The target is the regulatory protein RecX from Shewanella.

Target sequence: MNHALASLARRDHSRNELKLKLLAKGHNALDIERVLDECEAKGYLNDSRYGASVVRSSVLKGHGAARARQAMIAKGLDKEVIQHNLEGCEVDWYAQARAKALKKFGATKPVDAKDRAKRIRYLAGQGFSFDEIAHALDFDPYDME

Starting minibinder: GPLTLEEFFLMMLQALDEEDVEELERAAKEEPSPKKIRDAILEVVKETDDHFSDSFYEYSAEEIAKTFRKAIEIFRRKRRRARR

The two are predicted to dock like this:
Amino acid sequence: MNHALASLARRDHSRNELKLKLLAKGHNALDIERVLDECEAKGYLNDSRYGASVVRSSVLKGHGAARARQAMIAKGLDKEVIQHNLEGCEVDWYAQARAKALKKFGATKPVDAKDRAKRIRYLAGQGFSFDEIAHALDFDPYDME
Amino acid sequence: GPLTLEEFFLMMLQALDEEDVEELERAAKEEPSPKKIRDAILEVVKETDDHFSDSFYEYSAEEIAKTFRKAIEIFRRKRRRARR
């Protein structure tokens, strides 16, 4: 219990993140599960709350949903928690993509097909879907000039 | 609004290097199995749009292959006109 509370006092954790930390310190697996259950019951651990904070951090960094998903995976959140956080978040990913594109490229149009490809790749690398990229860049997919 | 499957493929082709386009084009022309064409496209898409992977399985492999062949035809036609 004391090592779990010390870790949580420093920052929030996912259940899996804290489980791995306690295992690395040599604690018994059954004792760890009991402690994690107690922390959840007391509200010291909450994977949905932690997932929401990871999404907010990703938004502040100007990232899209795919990078927010990767960040939650890296934090040890399971697939169902990740999906519920992304489906339930109030983030307008289309508006996020547009804001990111404006910051990076301004209100300019691509000068050629190479520049168009660069803009698509940049926003995809920031974690936006092609739907969101088309919206952000005001692209007609049939207009390749 | 969400892109149609054809529009998605046009966005994808515009983002790819010519080498990758040629590889997928060869697969679409020569591969008799729609499922193998789908799988080749998925391999490329995983590098560019992870969210699309989940939606991709909502379409049949036959619809994917047919739509992709059409998208390549449109892409090649539009790029020839743009270079004139």

Nothing here was tested at the bench: the structures and all effects on binding are a model's predictions.

## Round 1: L10K

L10K scores far below the starting design, which remains the template. Leu10, in binder helix 1, lies against the target's loop residues Pro141, Tyr142 and Met144. With lysine there, the model cannot place the binder reliably, probably because burying a charge on this hydrophobic patch is costly.

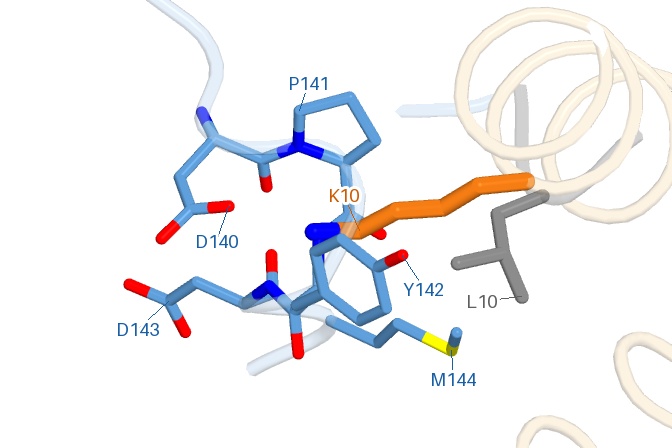
L10K overlaid on the earlier pose near target Pro141, Tyr142 and Met144, with the old side chain gray, the new one orange and target residues blue. Each close-up shows one of several predicted models, with close polar atoms joined by dashes; only those that persist from model to model count as bonds in the text.

## Round 2: I74E

I74E comes out far behind in the prediction. Ile74 reaches from binder helix 5 to the target's Tyr142, and the glutamate variant has no dependable docking. A carboxylate is likely a poor replacement for hydrocarbon against that aromatic ring.

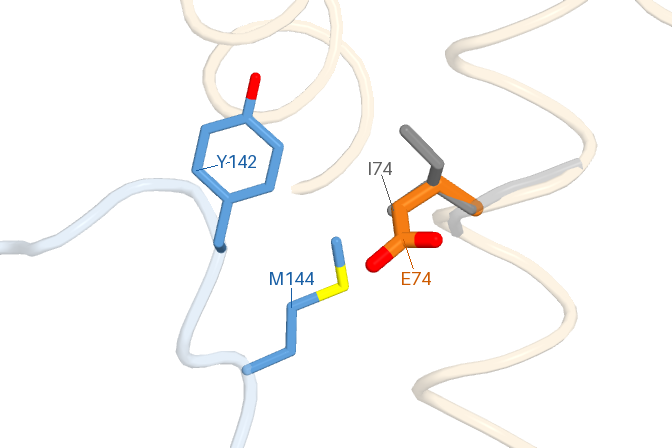
I74E overlaid on the earlier pose, beside target Tyr142 and Met144.

## Round 3: Q14E

With Q14E, the design scores far below the template. Gln14, in binder helix 1, hydrogen bonds to the target's Pro141 backbone and rests against its Met144, whereas the variant's placement is uncertain. Glutamate keeps the shape but cannot donate that bond, and its charge may be unwelcome beside a backbone carbonyl in an acidic loop.

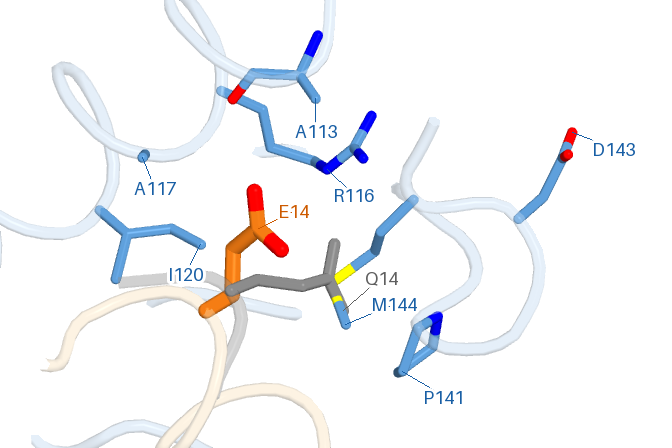
Q14E with target Arg116, Pro141, Asp143 and Met144.

## Round 4: K78M

K78M scores about level with the template and is not kept. Lys78 in binder helix 5 contacts target Met144. Methionine reaches the target's Tyr142 as well, but binder Leu10 loses touch with Met144, so the changes may cancel.

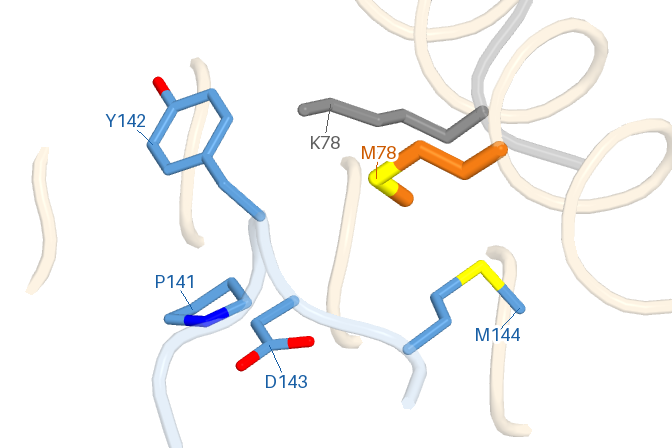
K78M beside target Tyr142 and Met144.

## Round 5: L10R

The prediction puts L10R far behind. Leucine's contacts with target Pro141, Tyr142 and Met144 give way to an unreliable pose. Arginine and lysine fare alike, which suggests that a long aliphatic stem cannot make up for a charged tip here.

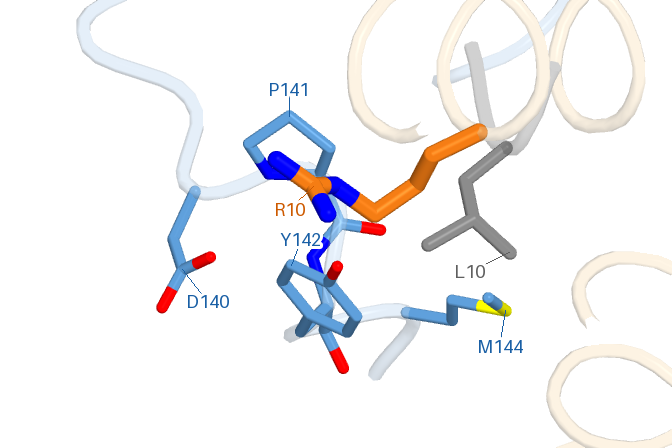
L10R overlaid on the earlier pose, near target Pro141, Tyr142 and Met144.

## Round 6: L16P

L16P scores far below the template. Binder Leu16, in the loop after helix 1, has no consistent target contact, so lost contacts do not explain why the variant cannot be placed with confidence. Proline may distort the backbone next to the binding helix.

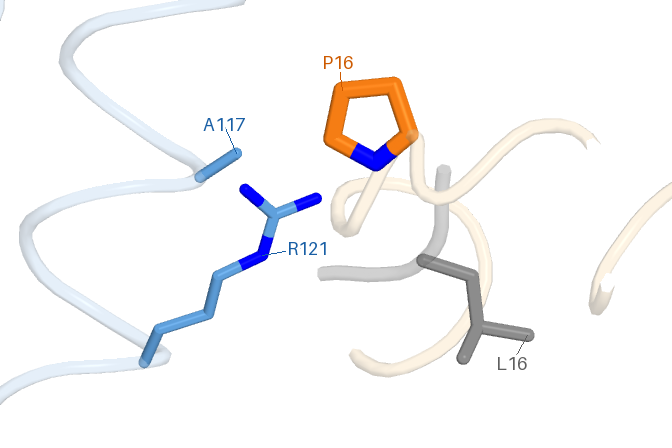
L16P overlaid on the earlier pose, near target Ala117 and Arg121.

## Round 7: Q14M

Q14M comes out roughly even, and the template stands. Methionine gives up the hydrogen bond to target Pro141, keeps Met144 and adds Ile120, while binder Leu10 loses its Met144 contact. The bond therefore looks replaceable, pointing to charge as the likelier problem with Q14E.

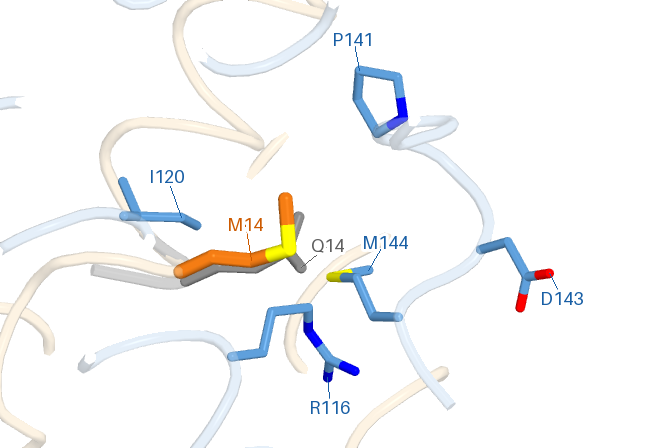
Q14M with target Ile120, Pro141 and Met144.

## Round 8: D50L

D50L comes out ahead in the prediction and becomes the template. Asp50, in a binder loop, only grazes target Arg69, whereas leucine settles against target Phe130. Binder Gln14, His51 and Lys78 gain contacts with target Phe139, Gly127 and Tyr142, respectively, and binder Asp49 loses target Ser129. Covering the Phe130 ring with a nonpolar side chain plausibly helps, though the wider adjustments may contribute.

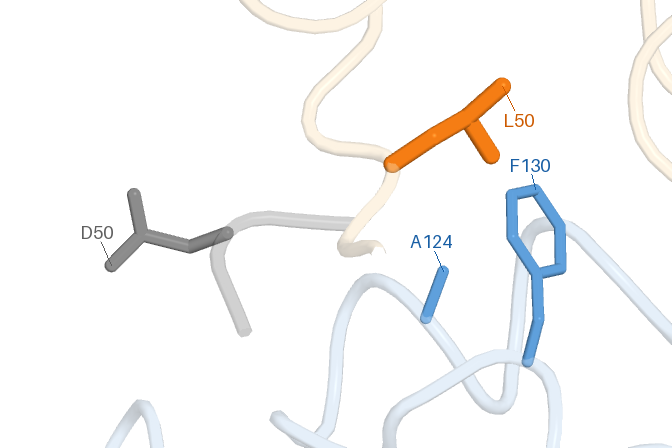
D50L near target Ala124 and Phe130, with the old binder overlaid on the new pose.

## Round 9: K78R

K78R scores much like the new template and is left out. Arginine retains the contact with target Met144 and trades packing against Tyr142 for a hydrogen bond to its backbone, apparently an even exchange.

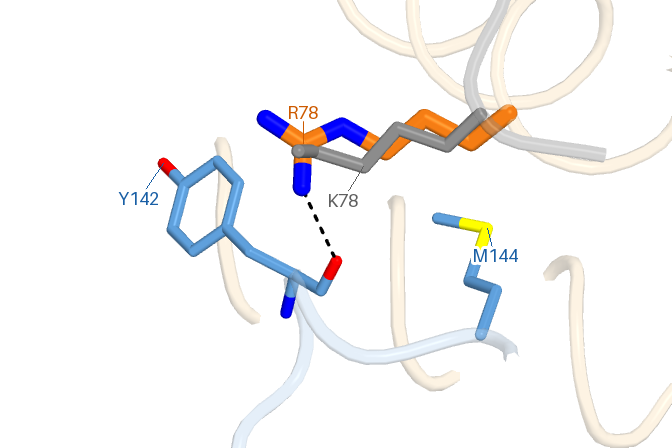
K78R beside target Tyr142 and Met144.

## Round 10: L3Y

L3Y falls behind in the prediction. Leu3, in the binder's N-terminal loop, contacts target Phe130, Asp131 and Ala134 and makes a backbone hydrogen bond to Asp131. Tyrosine loses Phe130 and the bond. Binder Met11, His51 and Lys78 also lose target Ile133, Gly127 and Tyr142, respectively, although binder Leu50 gains target Ala124. The bulky ring may be nudging the interface out of position.

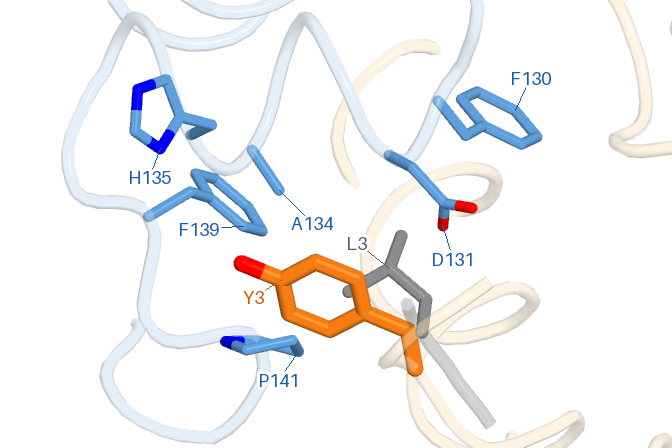
L3Y with target Phe130, Asp131 and Ala134.

## Round 11: E47R

E47R scores above the template and is carried forward. Neither side chain at this site in binder helix 3 holds a contact with the target, so contacts do not explain the gain. Reversing a charge might improve the binder's surface electrostatics.

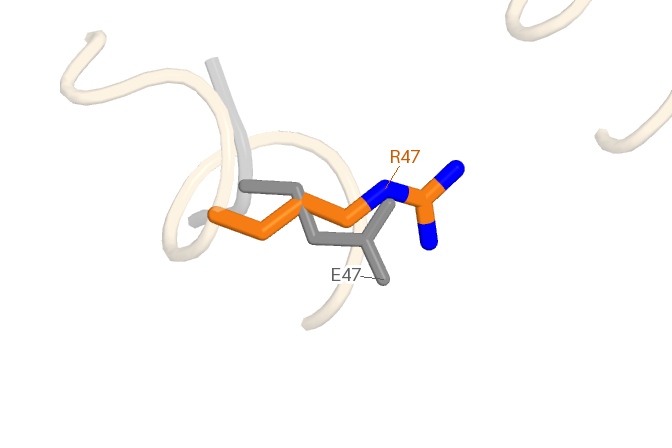
E47R, with no target residue near enough to draw.

## Round 12: D54G

D54G comes out about level and is not adopted. Neither residue engages the target consistently from binder helix 4. Binder Ala82 loses a contact with target Glu145, at no evident cost.

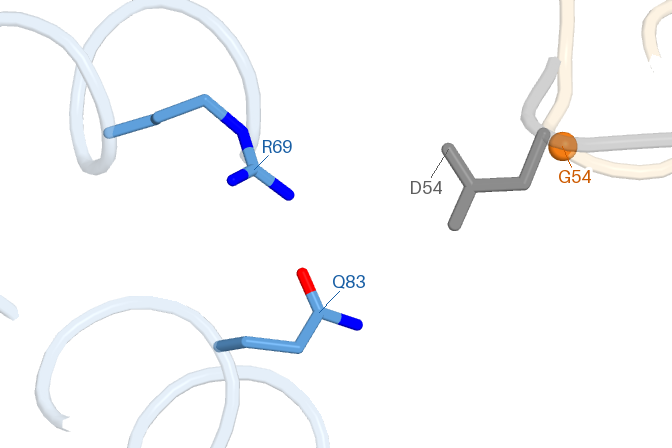
D54G with target Arg69 and Gln83.

## Round 13: L10V

The substitution L10V scores below the template. Leucine spans target Pro141, Tyr142 and Met144, while the shorter valine reaches only Tyr142. Taken with the charged variants, this suggests that the position needs reach as well as hydrophobicity.

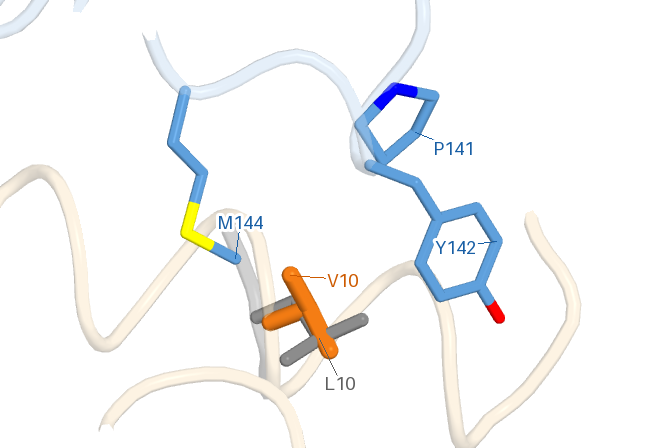
L10V beside target Pro141, Tyr142 and Met144.

## Round 14: F8S

F8S comes out far ahead in the prediction and joins the template. Phe8 in binder helix 1 leans on target Phe130, whereas serine only brushes Phe130 and Asp131. Meanwhile, binder His51 gains target Ser129. The contacts alone hardly account for so large a gain. Binder Leu3, Met11, Met12 and Leu50 also gather around Phe130, so removing a ring may relieve crowding.

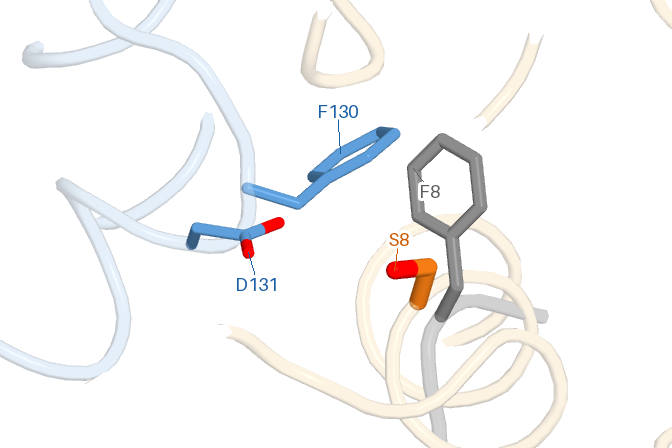
F8S beside target Phe130 and Asp131.

## Round 15: D54P

D54P scores on a par with the template, which stays. Binder Asp54 now skims target Arg69 and Gln83. Proline drops these marginal contacts, and binder Met11 picks up target Phe139. With glycine also tolerated, this side chain seems to matter little.

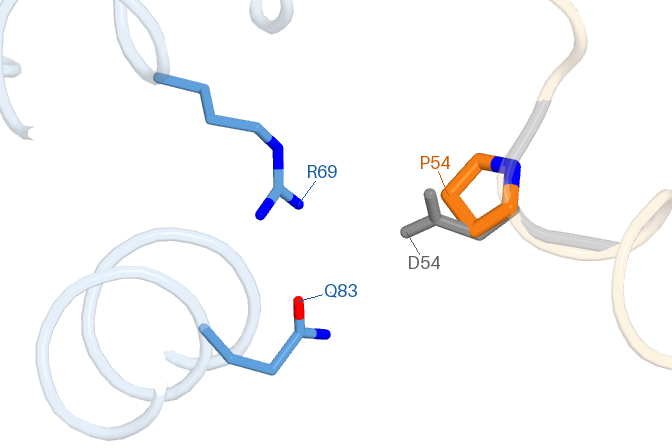
D54P with target Arg69 and Gln83.

## Round 16: L3S

L3S roughly ties with the template and is not kept. Serine still touches target Asp131 but loses Phe130, Ala134 and the backbone hydrogen bond. Binder Ser8 and Met11 gain target Phe130 and Phe139, respectively, perhaps compensating. Position 3 appears to tolerate shrinking better than tyrosine's bulk.

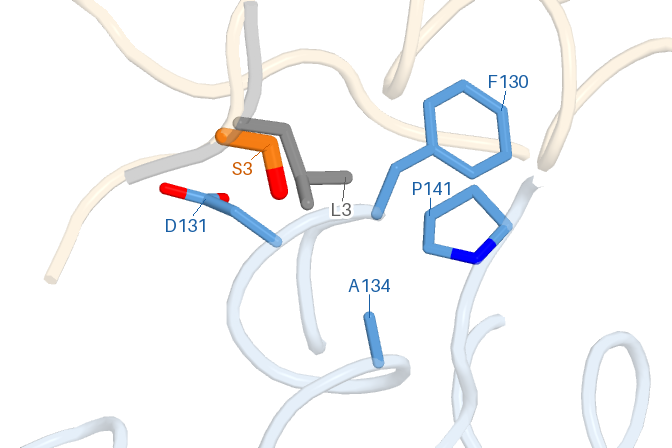
L3S with target Phe130, Asp131 and Ala134.

## Round 17: Q14I

Q14I comes out neither ahead nor behind, so glutamine stays. In this template, binder Gln14 hydrogen bonds to both target Arg116 and the Pro141 backbone. Isoleucine replaces those bonds with packing against the target's Arg116 and Ile120, and keeps Met144. As with methionine, nonpolar contact seems an adequate substitute.

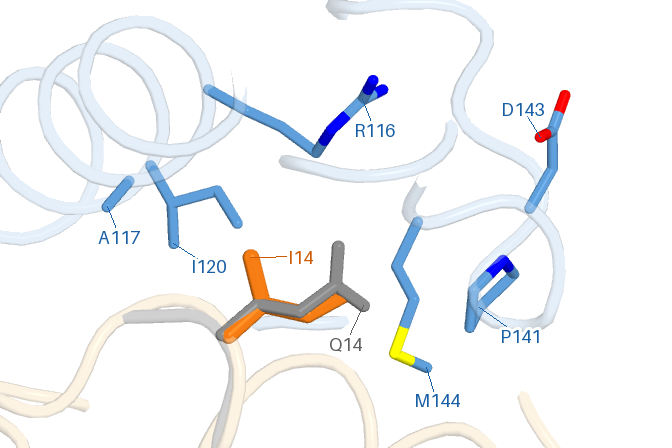
Q14I with target Arg116, Ile120, Pro141 and Met144.

## Round 18: L50V

With L50V the design scores about the same, and leucine is retained. Valine holds the contact with target Phe130 and adds Ala124, suggesting that either aliphatic side chain can cover this spot.

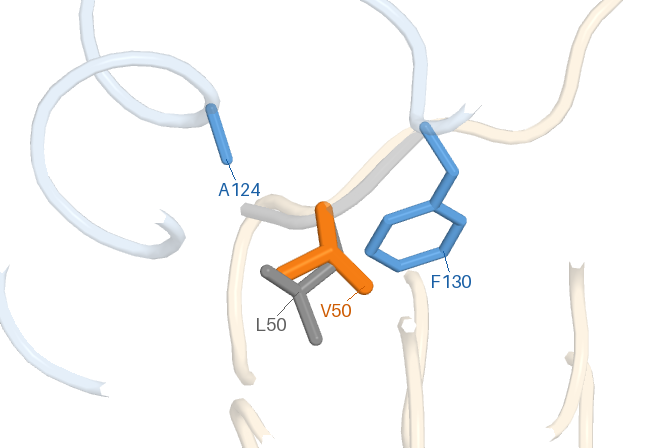
L50V beside target Ala124 and Phe130.

## Round 19: P2T

P2T comes out level in the prediction and is not taken up. Near the binder's N-terminus, both residues make only glancing contact with target Tyr94 and Asp131. Binder Met11 gains target Phe139 without apparent benefit.

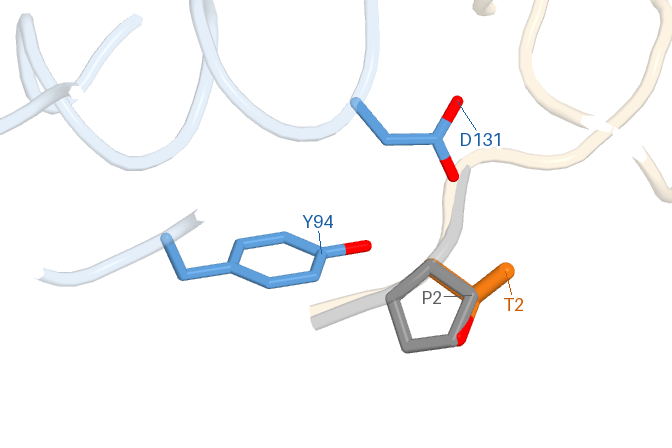
P2T near target Tyr94 and Asp131.

## The best design and what the predictions favor

The best design carries F8S/E47R/D50L and scores far above the start, with a confidently predicted interface.

Final sequence: GPLTLEESFLMMLQALDEEDVEELERAAKEEPSPKKIRDAILEVVKRTDLHFSDSFYEYSAEEIAKTFRKAIEIFRRKRRRARR

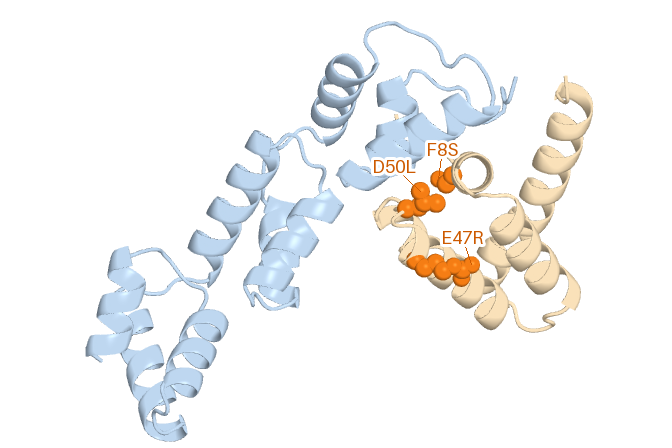
The final complex, with the target pale blue, the binder pale orange and the side chains changed by F8S/E47R/D50L as orange spheres.

The predictions favor nonpolar cover over two patches of RecX. At the target's Pro141, Tyr142 and Met144, binder Leu10 is central, supported by Glu6, Glu7, Ile74, Phe75 and Lys78. Binder position 14 accepts glutamine, methionine or isoleucine, all uncharged, and position 78 accepts the long side chains of lysine, arginine or methionine.

Around target Phe130, the favored binder arrangement is Met11 and Met12, leucine or valine at 50, and a small serine at 8. Binder His51 and Phe52 add contacts there, Met11 bridges to the other patch, and Ala15 meets target Ile120 and Arg121, although none of these four was varied. Away from the contacts, arginine is preferred to glutamate at binder position 47.

For predicted binding, the things to avoid in the binder are positive charge or a shorter side chain at 10, glutamate at 14 or 74, aromatic bulk at 3 or 8, and proline at 16.